The binder, an antibody Fv, covers a patch of a bacterial DUF1653 domain-containing protein made of two strands, the loop between them, a helix and the N-terminal segment.

Target: MKRELPKANEVWRHFKNKLYLIVSIATHSETREPYVVYKALYDDYADYIRPLDMFMSETDKVKYPQAEQHWRFEKVADAAATDPYRHTDRR

Starting binder: VH: QVQLQESGPGLVKPSQTLSLTCSFSGFSASAIGFALGWIRQPSGKGLEWLAHIYHDDTKSYNPSLKSRLTISKDTSKNQVSLKITSVTAADTAVYFCAHRPRGYTGYAYWGQGTLVTVSS VL: DIQMTQSTSSLSASVGDRVTITCRASQSILNRLNWYQQKPGKAVKLLIYYASDLQSGVPSRFSGSGSGTDYTLTISSLQQEDFATYFCQQSILTPYTFGQGTKLEIK

All structures and outcomes here are model predictions, so experiments might show something different. Numbering is sequential along each chain, and binder residues are marked heavy or light. Each step starts from the best design so far, and only improvements are carried forward.

## Step 1: light R32Y

Light Arg32, in CDR-L1, hydrogen-bonds to target Thr27 and the target Arg32 backbone, and rests on Pro34. Is R32Y harmful or helpful to the complex?

Helpful, the prediction says, and it is kept. Tyrosine preserves those contacts and adds packing on target Arg32, while hydrogen bonds appear elsewhere to target Thr27, Thr31 and Asp53. Its ring probably seats better against the strands.

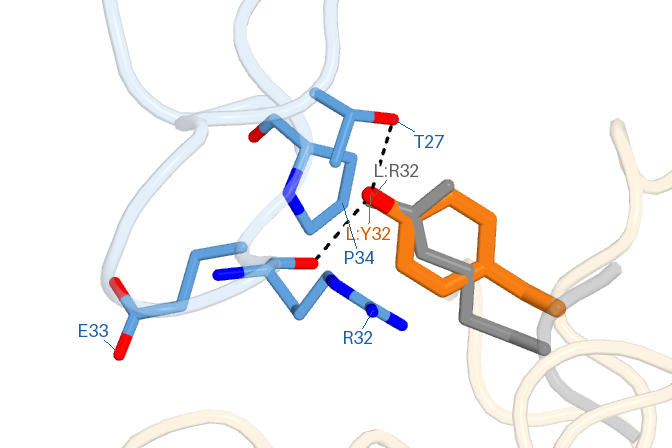
Light R32Y, with the old side chain gray, the new one orange, and target Thr27, Arg32 and Pro34 blue. The close-ups each come from a single predicted structure, whose polar contacts are dashed; the text counts only contacts that most of the models share.

## Step 2: heavy R100K

Heavy Arg100, in CDR-H3, forms a salt bridge with target Glu33. Should we expect R100K to leave binding intact, or change it?

Predicted binding changes for the better, and lysine stays. It makes the same salt bridge, so the contacts do not explain the gain.

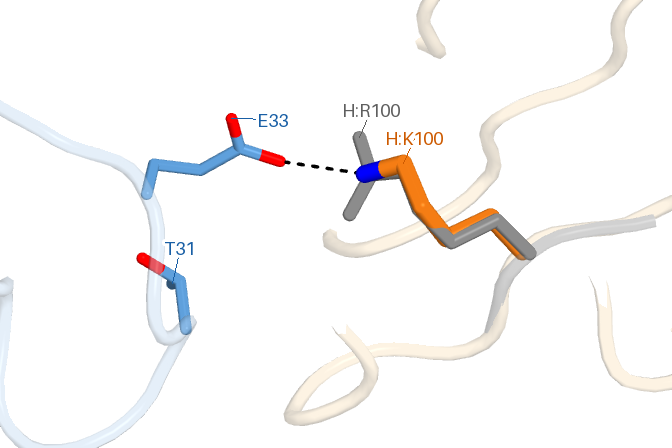
Heavy R100K beside target Thr31 and Glu33.

## Step 3: heavy F34Y + light L93I

Heavy Phe34, in CDR-H1, has no lasting target contact, while light Leu93, in CDR-L3, lies against target Leu5, Asp53 and Met56. Is it true that F34Y + L93I binds more poorly?

No, it is predicted to bind more strongly, and both substitutions are carried forward. Heavy Tyr34 still makes no lasting contact, and light Ile93 retains target Leu5 and Met56. Isoleucine may fit that hydrophobic patch better, but neither substitution can be credited alone.

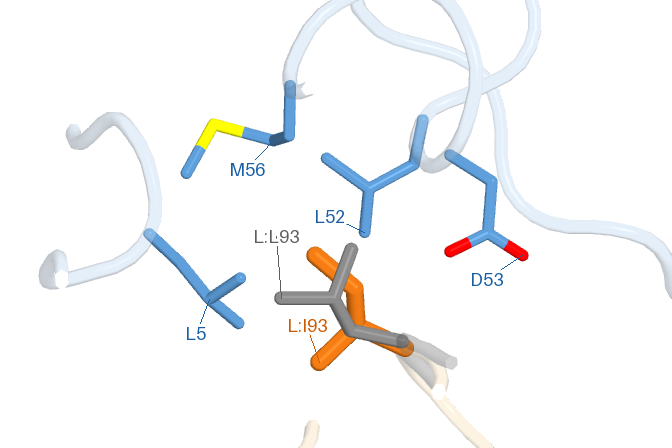
Light L93I among target Leu5, Leu52, Asp53 and Met56.

## Step 4: heavy G103Q + light T94K

Heavy Gly103, in CDR-H3, pairs backbone to backbone with target Thr31. Light Thr94, in CDR-L3, touches and hydrogen-bonds to target Asp53. Would G103Q + T94K lose grip?

Yes, its modelled grip loosens. The glutamine bonds to target Ser29, Glu30 and Arg32 instead of Thr31. The new lysine forms salt bridges with target Glu33 and Asp53, while heavy Lys100 loses its own. New contacts seem to displace better ones, though the blame cannot be divided.

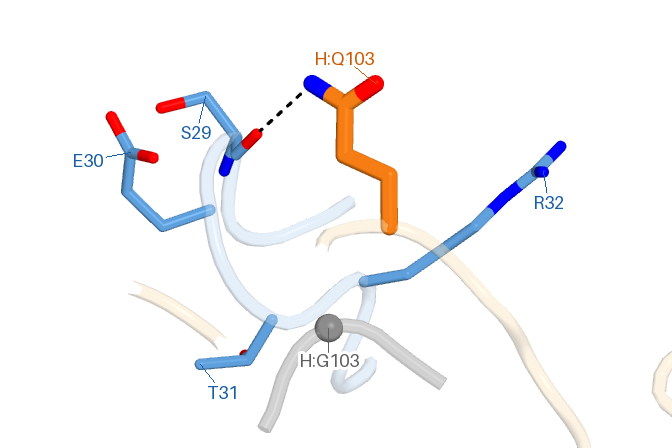
Heavy G103Q with target Ser29, Glu30, Thr31 and Arg32.

## Step 5: light Q27L

Light Gln27, in CDR-L1, touches target Glu4 and hydrogen-bonds to the Leu5 backbone. Is binding diminished by Q27L?

Yes, predicted binding is diminished. Leucine leans on target Leu5, but that apparently cannot replace the hydrogen bond.

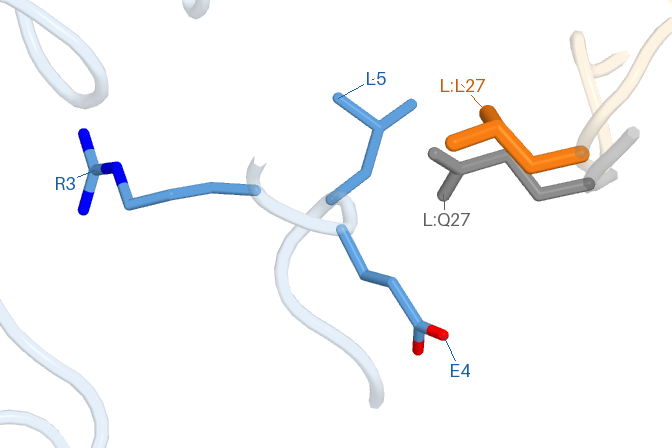
Light Q27L near target Arg3, Glu4 and Leu5.

## Step 6: heavy G103T

Heavy Gly103 holds target Thr31 through a backbone hydrogen bond. Does G103T hurt or help?

It hurts computed binding. Threonine loses the bond and only grazes the target loop, probably because a side chain prevents close approach.

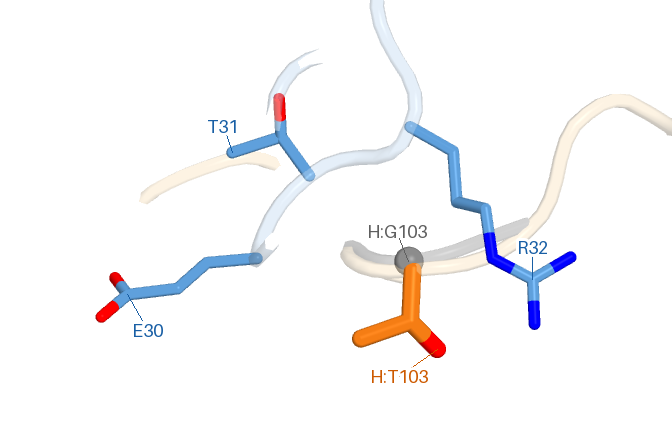
Heavy G103T beside target Glu30, Thr31 and Arg32.

## Step 7: light Y32F

Light Tyr32 hydrogen-bonds to target Thr27 and the Arg32 backbone, and lies against Arg32 and Pro34. Is Y32F harmful or helpful?

Neither: the prediction is roughly neutral, and tyrosine stays. Phenylalanine gives up the hydrogen bonds but packs against target Thr27, Glu33 and Pro34, suggesting that the ring matters more than the hydroxyl.

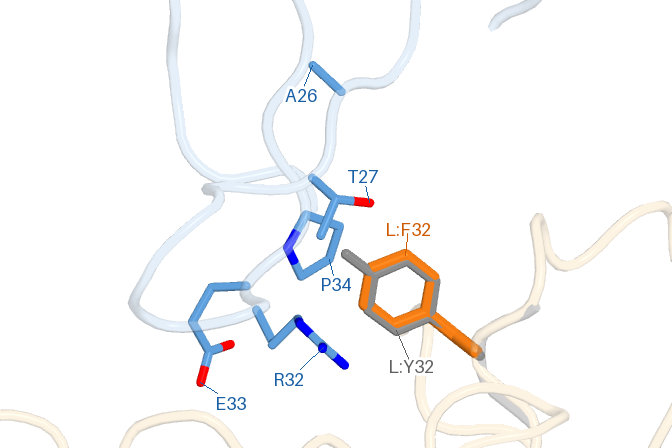
Light Y32F with target Thr27, Arg32, Glu33 and Pro34.

## Step 8: light Y32R

Light Tyr32 contacts target Thr27, Arg32 and Pro34. Should we expect Y32R, which restores the starting residue, to change binding?

Yes, predicted binding changes for the worse. Arginine keeps the local hydrogen bonds but not the packing on target Arg32, and heavy Gly103 and light Tyr50 lose their hydrogen bonds. The ring may help position its neighbors.

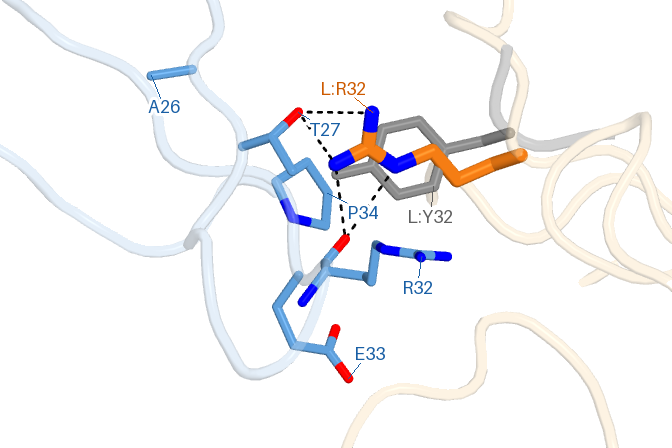
Light Y32R with target Thr27, Arg32 and Pro34.

## Step 9: heavy T105Q

Heavy Thr105, in CDR-H3, only brushes target Arg32. Is it true that T105Q binds more poorly than the best design so far?

Yes, far more poorly in the prediction. Glutamine packs against target Arg32 and bonds to its backbone, but light Tyr32 loses its packing there, and heavy Arg102 and Gly103 lose their contacts with target Thr31. The longer side chain likely crowds them out.

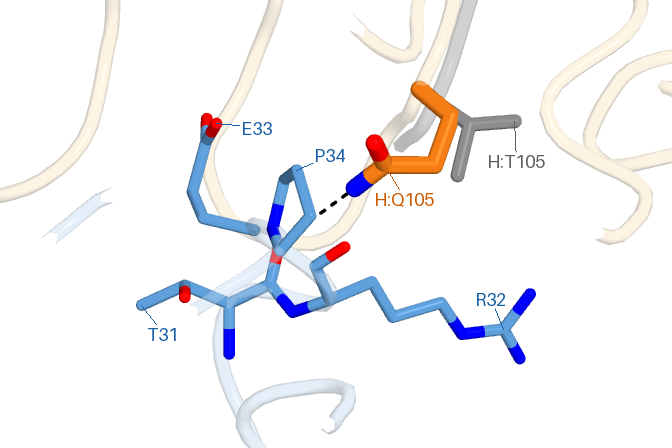
Heavy T105Q near target Thr31, Arg32, Glu33 and Pro34.

## Step 10: light L30S + T94S

Light Leu30, in CDR-L1, rests on target Ile25, and light Thr94 holds target Asp53 by both backbone and side chain. Would L30S + T94S lose grip?

Yes, its grip is expected to loosen. Light Ser30 has no stable contact, and light Ser94 keeps only the backbone bond, although light Ile93 and Tyr96 now reach target Asp53. Either smaller side chain could be responsible.

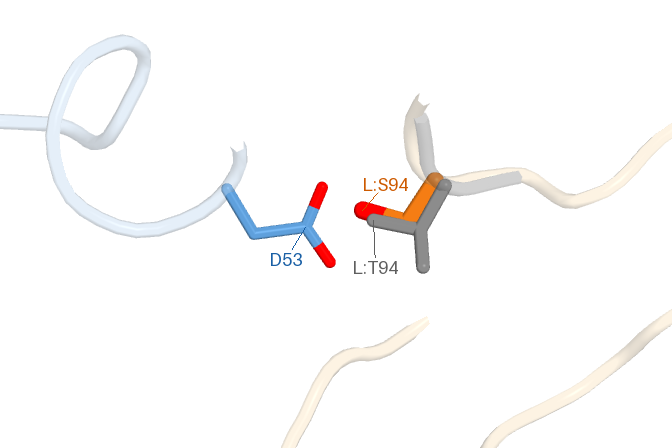
Light T94S beside target Asp53.

## Step 11: light Q27W + I92W

Light Gln27 contacts target Glu4 and Leu5, while light Ile92, in CDR-L3, nestles among target Leu5, Pro34 and Leu52. Is binding diminished by Q27W + I92W?

Yes, predicted binding falls sharply. The variant cannot be placed reliably on the target, so its contacts are unknown. Tryptophan may be too bulky at either site.

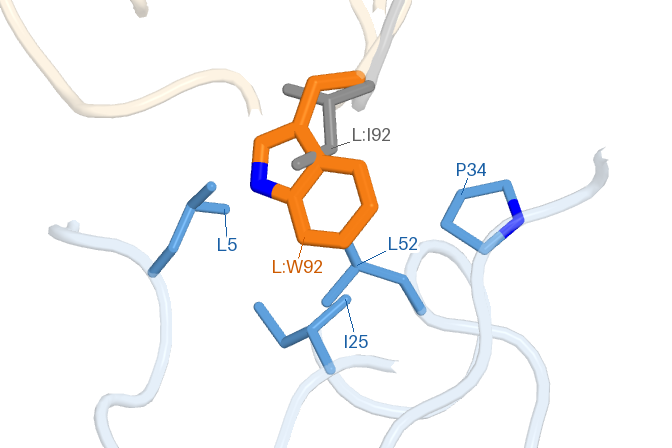
Light I92W, laid onto the earlier design's pose, with target Leu5, Ile25, Pro34 and Leu52.

## Step 12: heavy G103D

Heavy Gly103 meets the backbone of target Thr31. Does G103D hurt or help?

It hurts modelled binding. Aspartate merely skims the loop, without the backbone bond. Added bulk is the likely cause, perhaps with repulsion from target Glu30.

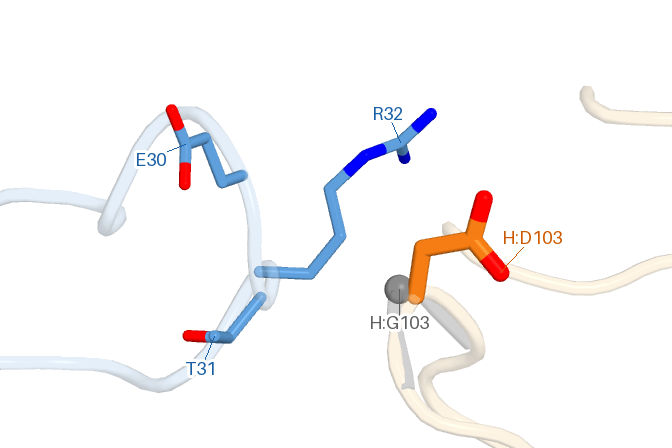
Heavy G103D near target Glu30, Thr31 and Arg32.

## Step 13: heavy G103I

Is G103I, which puts a hydrophobic side chain where heavy Gly103 bonds to target Thr31, harmful or helpful?

It is predicted to be very harmful, and no trustworthy pose emerges. Since polar, charged and hydrophobic replacements all fare worse, lack of room seems the common problem.

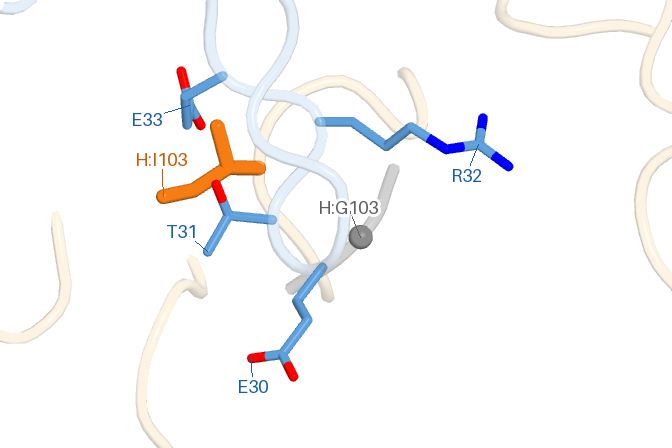
Heavy G103I, laid onto the earlier design's pose, with target Glu30 through Glu33.

## Step 14: light I93R

Light Ile93 sits against target Leu5 and Met56. Should we expect I93R to leave binding intact, or change it?

Computed binding changes greatly for the worse. Arginine retains only target Met56, and heavy Arg102 loses its packing on target Thr31. A charge probably suits this hydrophobic patch poorly.

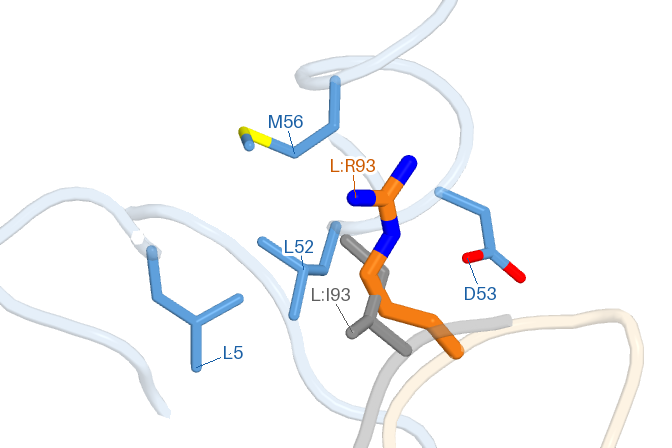
Light I93R among target Leu5, Leu52, Asp53 and Met56.

## Step 15: light Y32W + Y50N

Light Tyr32 and light Tyr50, in CDR-L2, both contact target Thr27 and Arg32. Is it true that Y32W + Y50N binds more poorly?

Yes, it is predicted to bind far more poorly. Tryptophan lies on target Thr27, Glu33 and Pro34, but asparagine makes no lasting contact. Heavy Arg102 and Gly103 shift from target Thr31 to Glu30, and light Asp53 loses its salt bridge. The larger ring, the missing ring or both could be at fault.

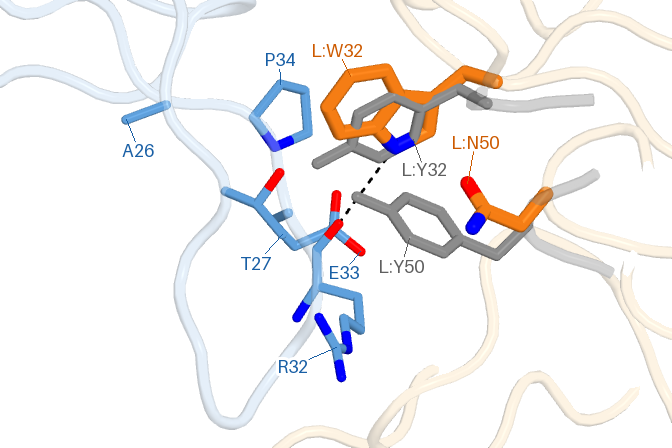
Light Y32W + Y50N with target Thr27, Arg32, Glu33 and Pro34.

## Step 16: light D53Y

Light Asp53, in CDR-L2, forms a salt bridge with target Arg32. Would D53Y lose grip?

No, its modelled grip is about the same, and aspartate stays. The tyrosine and heavy Thr105 pack against target Arg32, and the heavy Gly103 backbone bonds to it, plausibly offsetting the lost bridge.

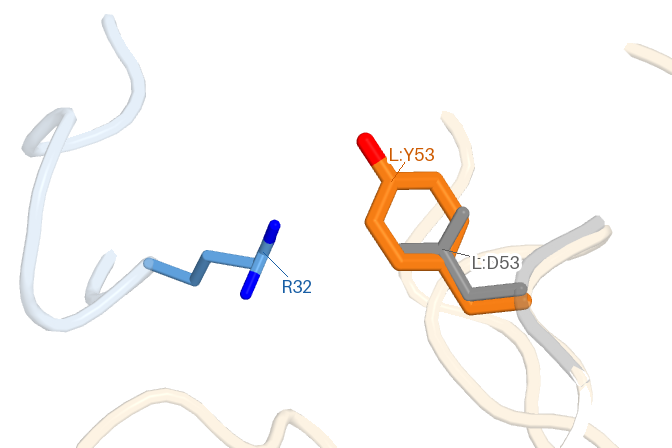
Light D53Y beside target Arg32.

## Step 17: light Y32V

Light Tyr32 spans target Thr27, Arg32 and Pro34. Is binding diminished by Y32V?

Yes, predicted binding is greatly diminished. Valine makes no stable contact and seems too short to reach the surface that a ring covers.

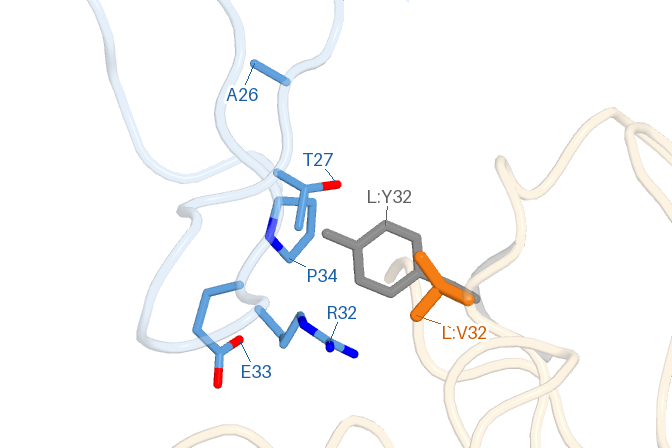
Light Y32V with target Thr27, Arg32 and Pro34.

## What the target wants

The best design overall comes from step 3 and is predicted to bind far better than the start. It carries heavy F34Y + R100K and light R32Y + L93I.

Final binder: VH: QVQLQESGPGLVKPSQTLSLTCSFSGFSASAIGYALGWIRQPSGKGLEWLAHIYHDDTKSYNPSLKSRLTISKDTSKNQVSLKITSVTAADTAVYFCAHKPRGYTGYAYWGQGTLVTVSS VL: DIQMTQSTSSLSASVGDRVTITCRASQSILNYLNWYQQKPGKAVKLLIYYASDLQSGVPSRFSGSGSGTDYTLTISSLQQEDFATYFCQQSIITPYTFGQGTKLEIK

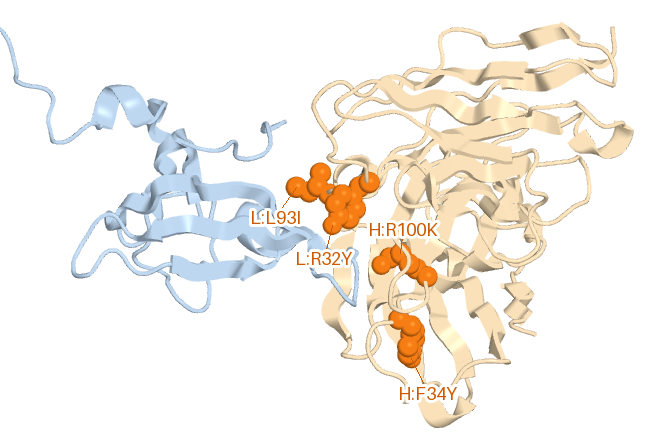
The final complex, with the target pale blue, the binder pale orange and side chains that differ from the start as orange spheres.

On the light chain, the predictions favor tyrosine or phenylalanine at position 32, over target Thr27 and Pro34, with light Tyr50 alongside. They favor aliphatic side chains at light 30, 92 and 93 against target Leu5, Ile25, Leu52 and Met56, and hydrogen bonding from light Gln27 and Thr94. The evidence for light 30, 50, 92 and 94 comes only from paired substitutions. Light 53 accepts aspartate or tyrosine.

On the heavy chain, they favor Lys100 facing target Glu33, Gly103 against the target Thr31 backbone, and a compact residue such as threonine at 105. Heavy Arg102 and Tyr54 also contact target Glu30 and Glu33, respectively, but are never varied.

The predictions argue against a side chain at heavy 103, a longer one at heavy 105, arginine at light 93, valine or arginine at light 32, and paired tryptophans at light 27 and 92.